User: A phenylalanine sits on the strands of my target, a lipocalin-like domain-containing protein from Alistipes, in a site that mixes greasy and charged side chains. What does a minibinder need there?

Target: MKTLPIRLRLLLGAAVLLTGCFEKSGTYGPDPGEAILALTAHGWETEHPDGPGTIKETWTFRPIGNGRTELLRTHGDGSEERSETFFLWEYVGPNYNVLYIAAENLRSCYWAVEELTHGTLTVRKSFIDPDLVTSGDYSERIRFSAVR

Starting binder: GYIQRFKFDENTTVYKFPGGDNYAIFAYAHPNDDDDDDEYDRKVSVLIRRKRLIGGREVRDMFAFKYKVNKEDLTLDVIKDFVDEALEEVKQQ

This is the structural model for those sequences.
């Protein structure tokens, strides 16, 4: 009867330590307080095409779990429309790398956070519960830049 | 628990109501921007996230309620009444 070699036990231990998805969840820290501080320190802006015009989104997260989205739609003729929506948010799961986002008039969704620094927030969206989600359920990357 | 009050911006005041782990409850007092409504100049928007455990999994739902009011009648007691009505409706679902 051979006992397992010490190298195999160390490899299994190392494998267990490395099997965690996103050990630091990309660029954000493992500390819940740091994740909340980074998210709430700035407004987050992205801009994307909308037909002949553009949409600029600005997301503001407040530490107590609420927020506001401001949309600026610029049409092809240069005219502008503004709107706002209030939302609720919370980190879900033990790794502080997934956000639940719920807003009036929007289907609730989850944001998988790939990067959160002082200047950049990068996410992928899914409408699927994180416990059930697969890679095909995620949107393309959405990159926000810090504002204010 | 306490009701927390803070301004989101010059025109919007936010109230967070105690709800424990299972409810996140926010009321927003903000301008009524409905072009067709000339009777009320303010809204109170109540947003409630309910969390339940179903089959061992956390299930989250969000509910939104809108109440119309005039600025002179907009008091904390009125906001509490709207929130209580909204929360009672959520609990029936």

Advisor: We can compare each mutant with the incumbent, the best design so far. The structures and the changes in binding all come from a model's predictions, not from measurements.

User: What about I to K at binder position 48, with D to P at position 61?

Advisor: I48 only grazes target L88, and D61 target Y100. The mutant is expected to be a far weaker binder, and has no reliable placement. Proline may disrupt the binder's fifth strand, though the lysine could also be responsible.

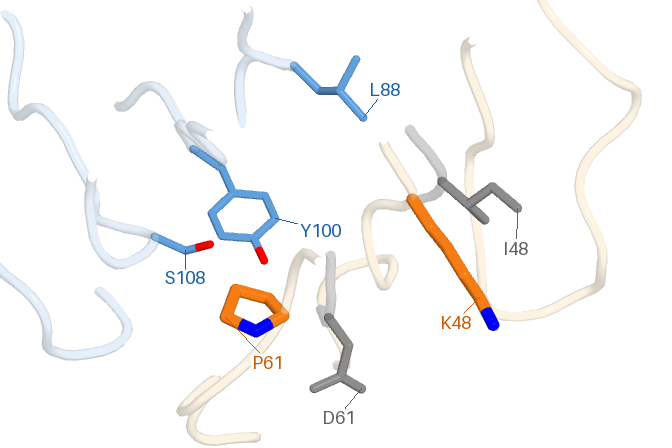
D61P and I48K near target L88, Y100 and S108, with old side chains gray, new ones orange and target residues blue. Each close-up shows one of several predicted models, with close polar atoms joined by dashes; a bond that most other predictions lack is treated as absent in the text.

User: And L to V at position 47, with E to T at position 58?

Advisor: L47 lies against target F86, F87 and L88, while E58 brushes target D129. The pair is predicted to weaken binding greatly. V47 keeps only L88, and T58 still brushes D129. Lost hydrophobic contact may contribute, but the swaps cannot be judged separately.

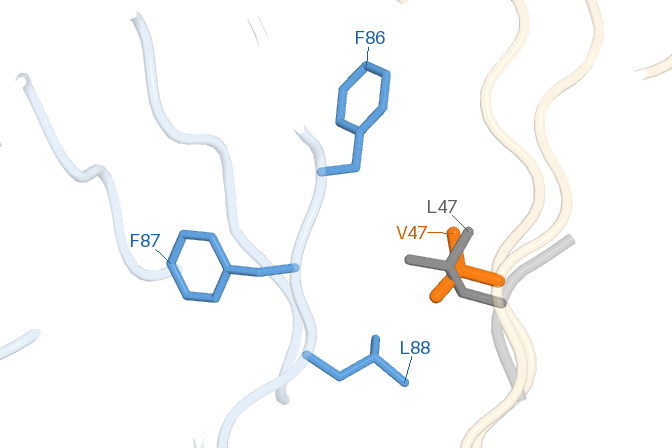
L47V beside target F86, F87 and L88.

User: How about F to Y at position 8 and K to I at position 16?

Advisor: F8 rests on target T60, R62, G67 and R68, and K16 hydrogen-bonds to the backbone of target I64. These swaps are predicted to be very harmful. Y8 bonds to the target backbone at G67 and R68, while I16 touches I64 without a bond. With both gains and losses, the contacts don't explain so large a drop.

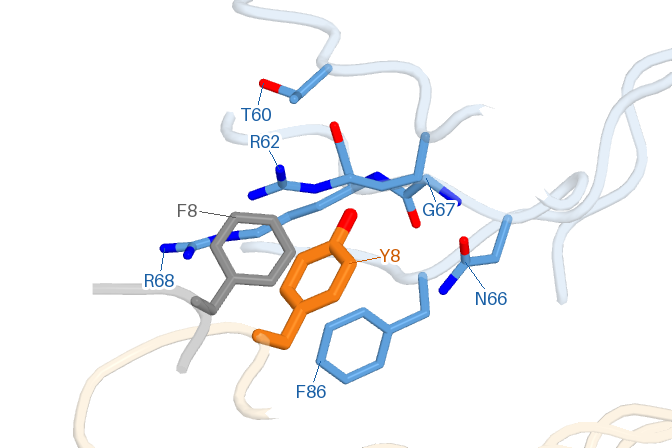
F8Y among target T60, R62, G67, R68 and F86.

User: What of R to E at position 5 and K to P at position 7?

Advisor: Neither old residue has a lasting target contact. This mutant is expected to be a stronger binder and becomes the incumbent. P7 just reaches target R62, and binder F8 leaves target T60. Proline may steady the loop, or shedding positive charge may suit the nearby target arginines.

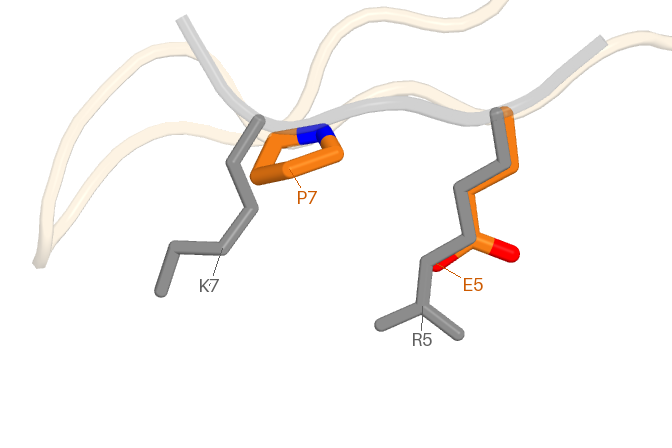
K7P and R5E, with no target residue close enough to draw.

User: Take F to L at position 8, Y to Q at position 28 and L to A at position 47.

Advisor: On the target, F8 now touches R62, G67, R68 and F86, Y28 bonds to N66 and meets F86, and L47 covers F86 and L88. The trio is predicted to be harmless, and the incumbent stays. L8 keeps only R62 and Q28 skims F86, but A47 retains both partners. These positions apparently tolerate less bulk, so size alone cannot explain the earlier valine mutant.

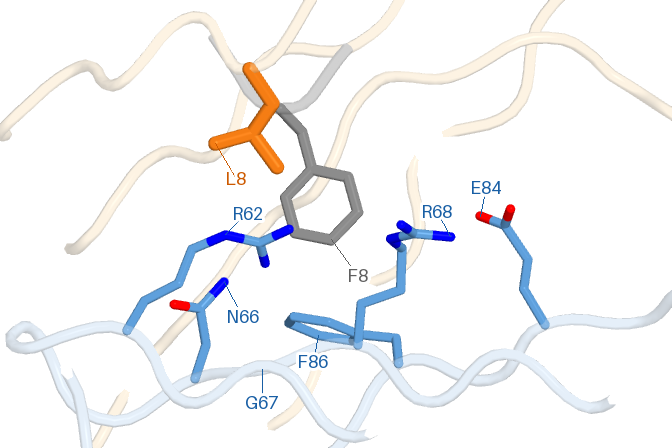
F8L near target R62, G67, R68 and F86.

User: What about K to Y at position 16, R to Y at position 49 and R to H at position 60?

Advisor: K16 bonds to target I64, and both arginines form salt bridges with target E90 and touch target Y100. The change is predicted to weaken binding sharply, leaving no dependable pose. Removing both of E90's charge partners is a plausible cause.

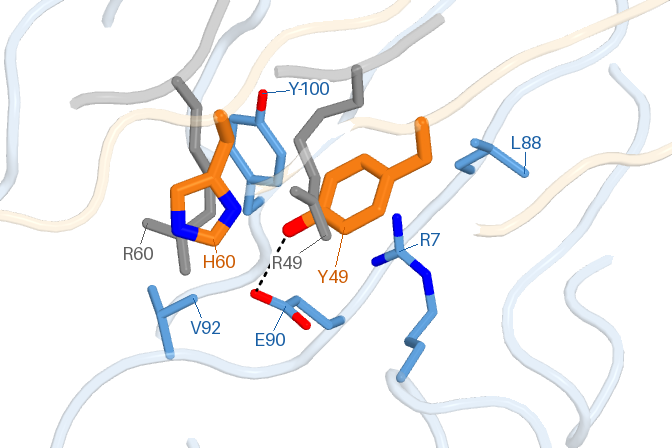
R49Y and R60H near target L88, E90, V92 and Y100.

User: And K to N at position 16, F to Q at position 26 and S to K at position 45?

Advisor: K16 holds target I64, F26 spans target I64, G65, N66 and L88, and S45 grazes target E104. This is expected to be a much weaker binder, with uncertain placement. Polar glutamine may be a poor substitute for a ring between isoleucine and leucine, though its effect isn't isolated.

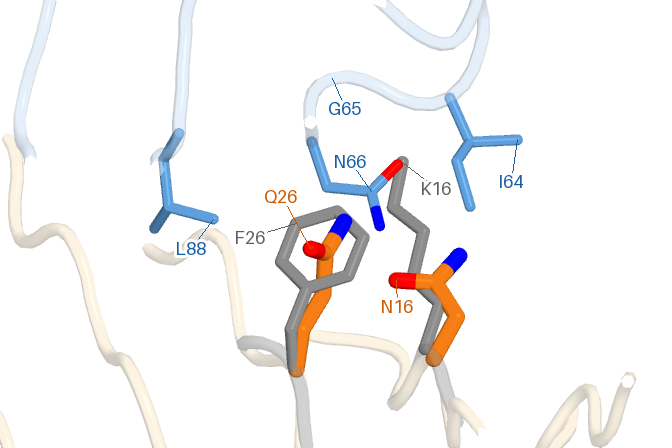
F26Q and K16N, laid onto the earlier design's pose, near target I64, G65, N66 and L88.

User: Consider F to L at position 8, I to Y at position 48 and R to K at position 60.

Advisor: F8 lies by target R62 and R68, I48 skims target L88, and R60 meets target E90, V92 and Y100. The set is predicted to be very harmful, and no convincing complex emerges. Since L8 is tolerated in another mutant, suspicion falls on the other swaps. Lysine keeps arginine's charge but lacks its broad, flat tip.

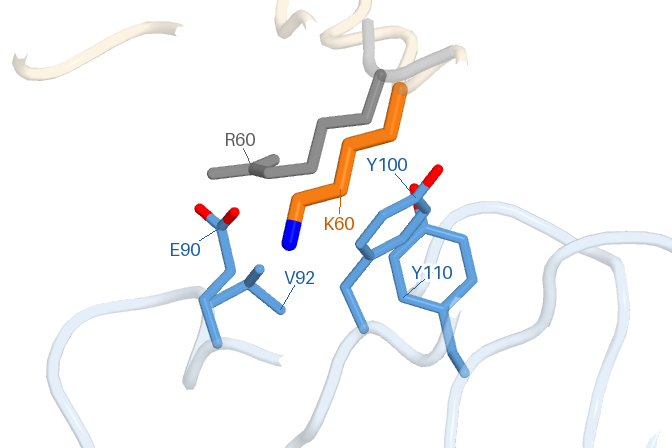
R60K, laid onto the earlier design's pose, near target E90, V92 and Y100.

User: What about F to D at position 8, Y to R at position 28 and R to V at position 60?

Advisor: Both rings touch target F86, and R60 pairs with target E90. The swaps are predicted to weaken binding greatly, with no trustworthy pose. Giving up two aromatics and a salt bridge together probably removes too much.

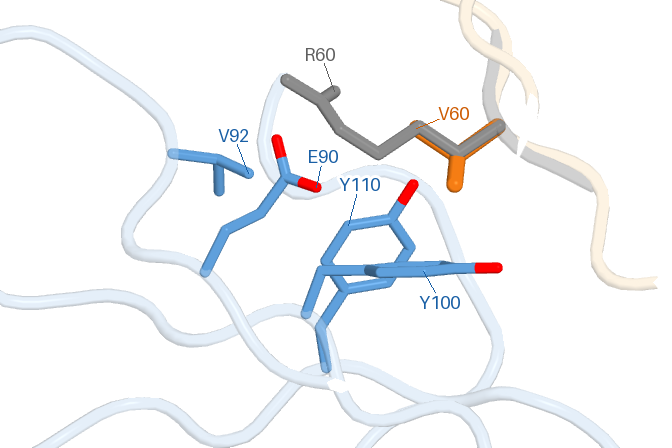
R60V, laid onto the earlier design's pose, beside target E90, V92 and Y100.

User: How do D to E at position 9 and Y to F at position 28 fare?

Advisor: D9 pairs with target R68 but sits near the like-charged target E84. Y28 bonds to target N66 and touches F86. The pair is predicted to be helpful and is carried forward. E9 keeps the salt bridge while avoiding E84, and F28 lies against target N66, F86 and L88. Either reduced repulsion or better hydrophobic packing could account for the gain.

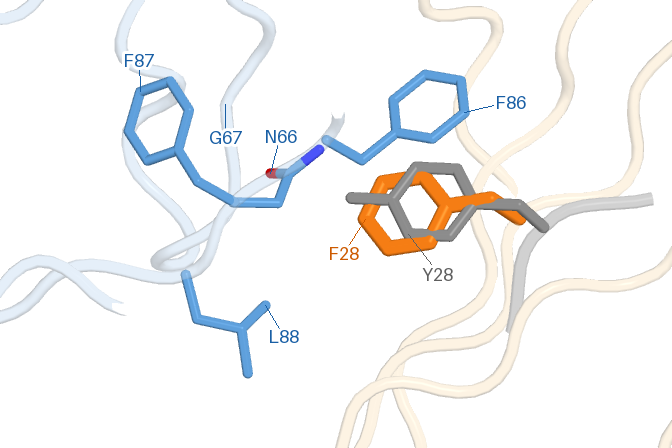
Y28F beside target N66, F86 and L88.

User: And F to L at position 26, with L to R at position 47?

Advisor: F26 covers target I64 through N66 and L88, while L47 covers target F86 through L88 and E104. This mutant is expected to be a far weaker binder and cannot be placed with confidence. It likely suffers from putting a charge on a greasy patch, losing a ring, or both.

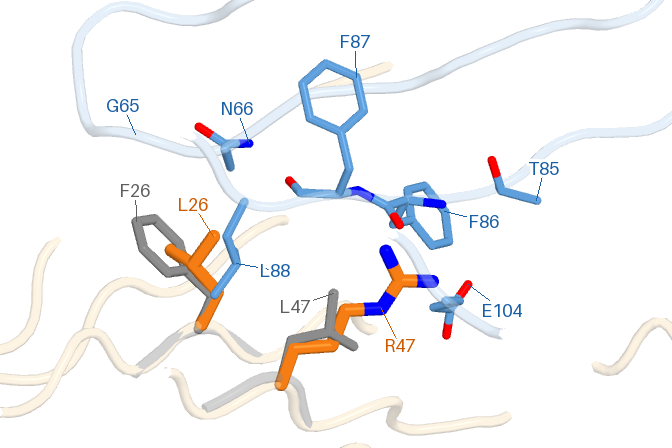
L47R and F26L, laid onto the earlier design's pose, near target N66, F86, L88 and E104.

User: What about F to L at both position 8 and position 26?

Advisor: In this incumbent F8 touches only target R68, and F26 reaches target I64, G65, N66 and L88. The pair is predicted to be very harmful. L8 scarcely meets R68, L26 loses I64 and G65, and binder L47 slips off target F86 and L88. Given the earlier tolerance of L8, the ring at position 26 looks like the important loss.

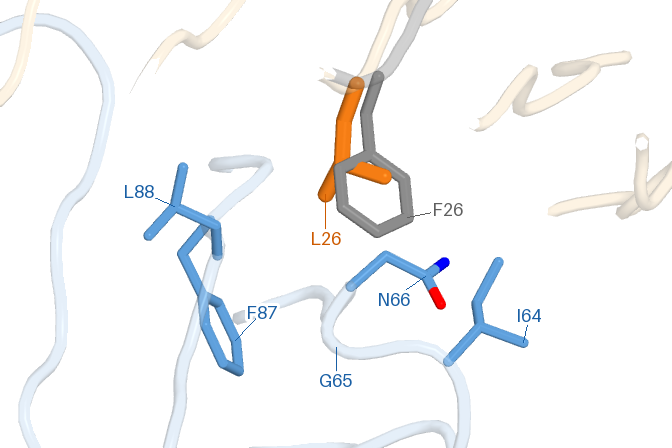
F26L near target I64, G65, N66 and L88.

User: Take F to W at position 8, F to V at position 28 and R to E at position 49.

Advisor: On the target, F8 meets R68, F28 meets N66, F86 and L88, and R49 pairs with E90. The mutant is predicted to weaken binding severely. The binder shifts, and although W8 spreads widely, V28 keeps only F86 and E49 faces the negative E90. Charge repulsion is a likely contributor.

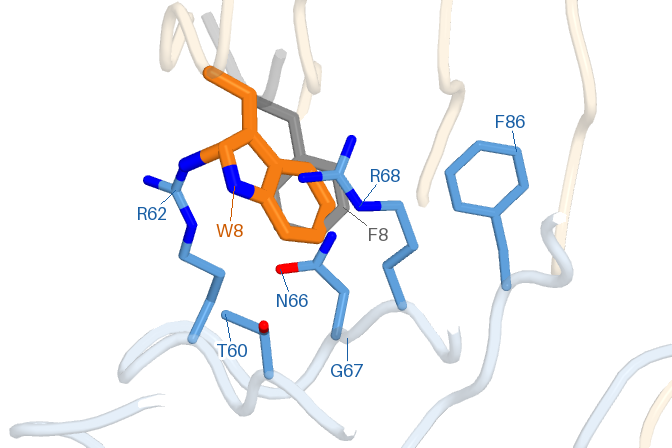
F8W among target T60, R62, G67, R68 and F86.

User: How about F to A at position 6 and L to Y at position 47?

Advisor: F6 has no persistent contact here, and L47 touches target F86, F87, L88 and E104. These swaps are predicted to be harmless, but are not kept. Y47 retains all those partners except F87, suggesting there is room for a larger uncharged side chain.

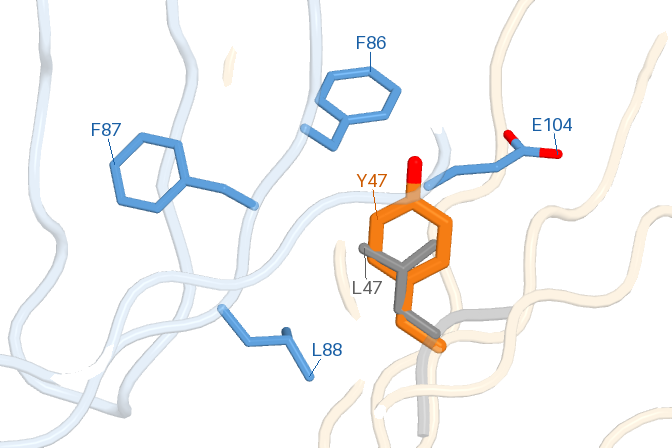
L47Y beside target F86, F87, L88 and E104.

User: What of E to D at position 9, T to I at position 12 and M to F at position 62?

Advisor: E9 pairs with target R68, T12 touches target F86, and M62 rests on target A102 and A103. The trio is predicted to strengthen binding, giving a new incumbent. F62 adds target L88, I12 offers F86 a greasier neighbor, and D9 keeps the bridge but again approaches target E84. The hydrophobic swaps are the likelier contributors, though neither is tested alone.

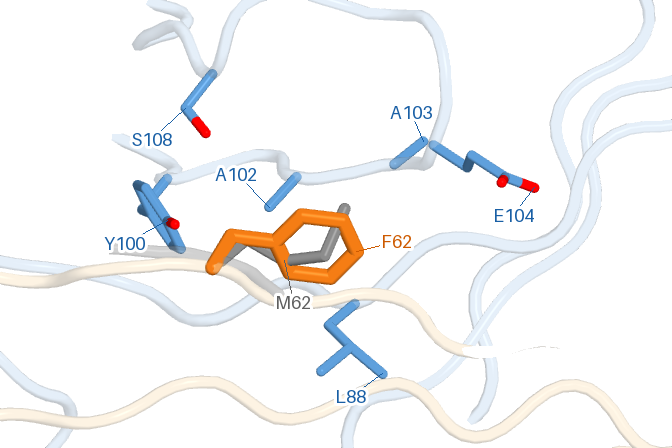
M62F near target L88, A102 and A103.

User: And E to N at position 58, with F to K at position 62?

Advisor: E58 has no stable partner, and F62 covers target L88, A102 and A103. Predicted binding is about unchanged, so the incumbent stays. K62 gives up L88 but hydrogen-bonds to the target backbone at A103, E104 and L106, which may compensate. Binder K16 also loses its hydrogen bond, so that bond seems dispensable.

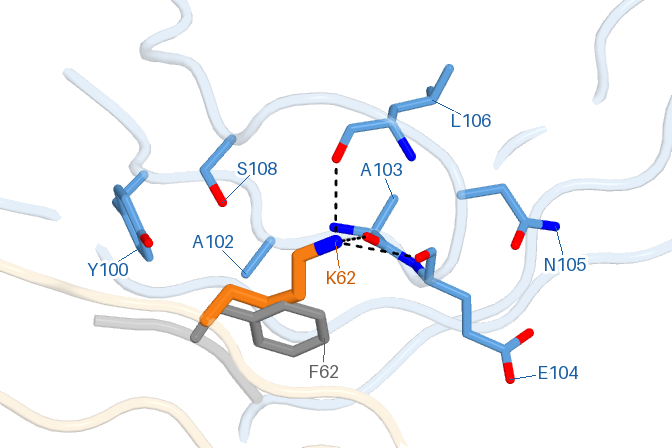
F62K beside target A102, A103, E104 and L106.

User: What about E to Y at position 5, E to K at position 58 and R to I at position 60?

Advisor: E5 now pairs with target R62, E58 is free, and R60 meets target E90 and Y100. This is expected to be a weaker binder. The pose moves, Y5 and K58 find no steady partners, and I60 keeps only Y100. Binder K51 picks up E90, apparently without making up for the lost salt bridges.

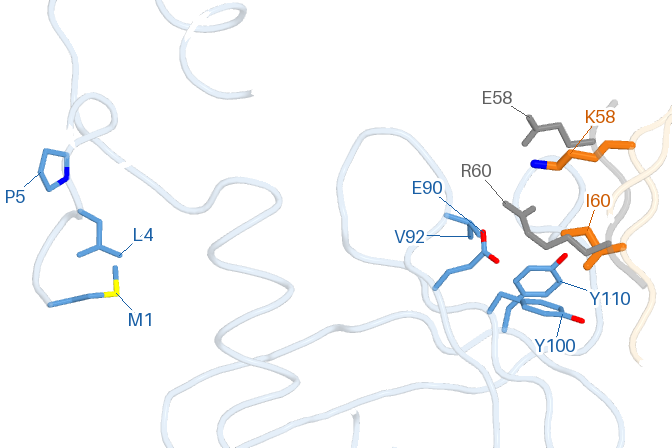
R60I and E58K near target E90, V92 and Y100.

User: And V to D at position 59, with F to K at position 62?

Advisor: V59 makes no regular contact, while F62 touches target L88, A102 and A103. The pair is predicted to be harmless and is not adopted. D59 stays unengaged, and K62 makes the same backbone bonds as before, again suggesting that they can stand in for the ring's packing.

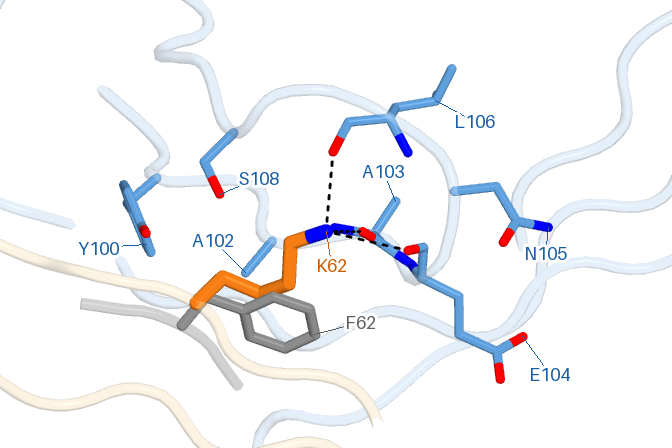
F62K near target Y100, A102, A103, E104 and L106.

User: Which design comes out best?

Advisor: The incumbent carrying E5, P7, I12, F28 and F62, with position 9 back at its original D. It is expected to be a far stronger binder than the start, and its interface is predicted with confidence.

Final binder: GYIQEFPFDENITVYKFPGGDNYAIFAFAHPNDDDDDDEYDRKVSVLIRRKRLIGGREVRDFFAFKYKVNKEDLTLDVIKDFVDEALEEVKQQ

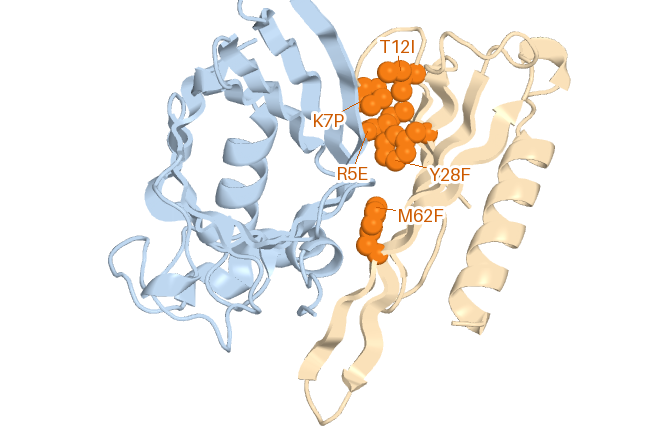
The final complex, with the target pale blue, the binder pale orange and side chains that differ from the start as orange spheres.

User: So what does this target want?

Advisor: The predictions favor hydrophobic cover over target F86 and L88, flanked by complementary charges. In the binder, that means phenylalanine at position 26, supported by F28 and I12, and an uncharged residue at 47, where leucine, alanine and tyrosine all appear acceptable but valine is doubtful. Position 62 takes either a ring that reaches target L88 or a lysine that bonds to the neighboring target loop.

Around that center, they favor binder arginines at 49 and 60 facing target E90, and a loop with P7 and F8 set between acidic residues at 5 and 9, which face target R62 and R68. Binder K16 against target I64 and binder K66 against target E104 are retained, though their separate worth is unknown.

They disfavor replacing binder F26, R49 or R60, putting arginine at 47, and placing proline in the fifth strand. Because every mutant combines swaps, each of these preferences is an inference.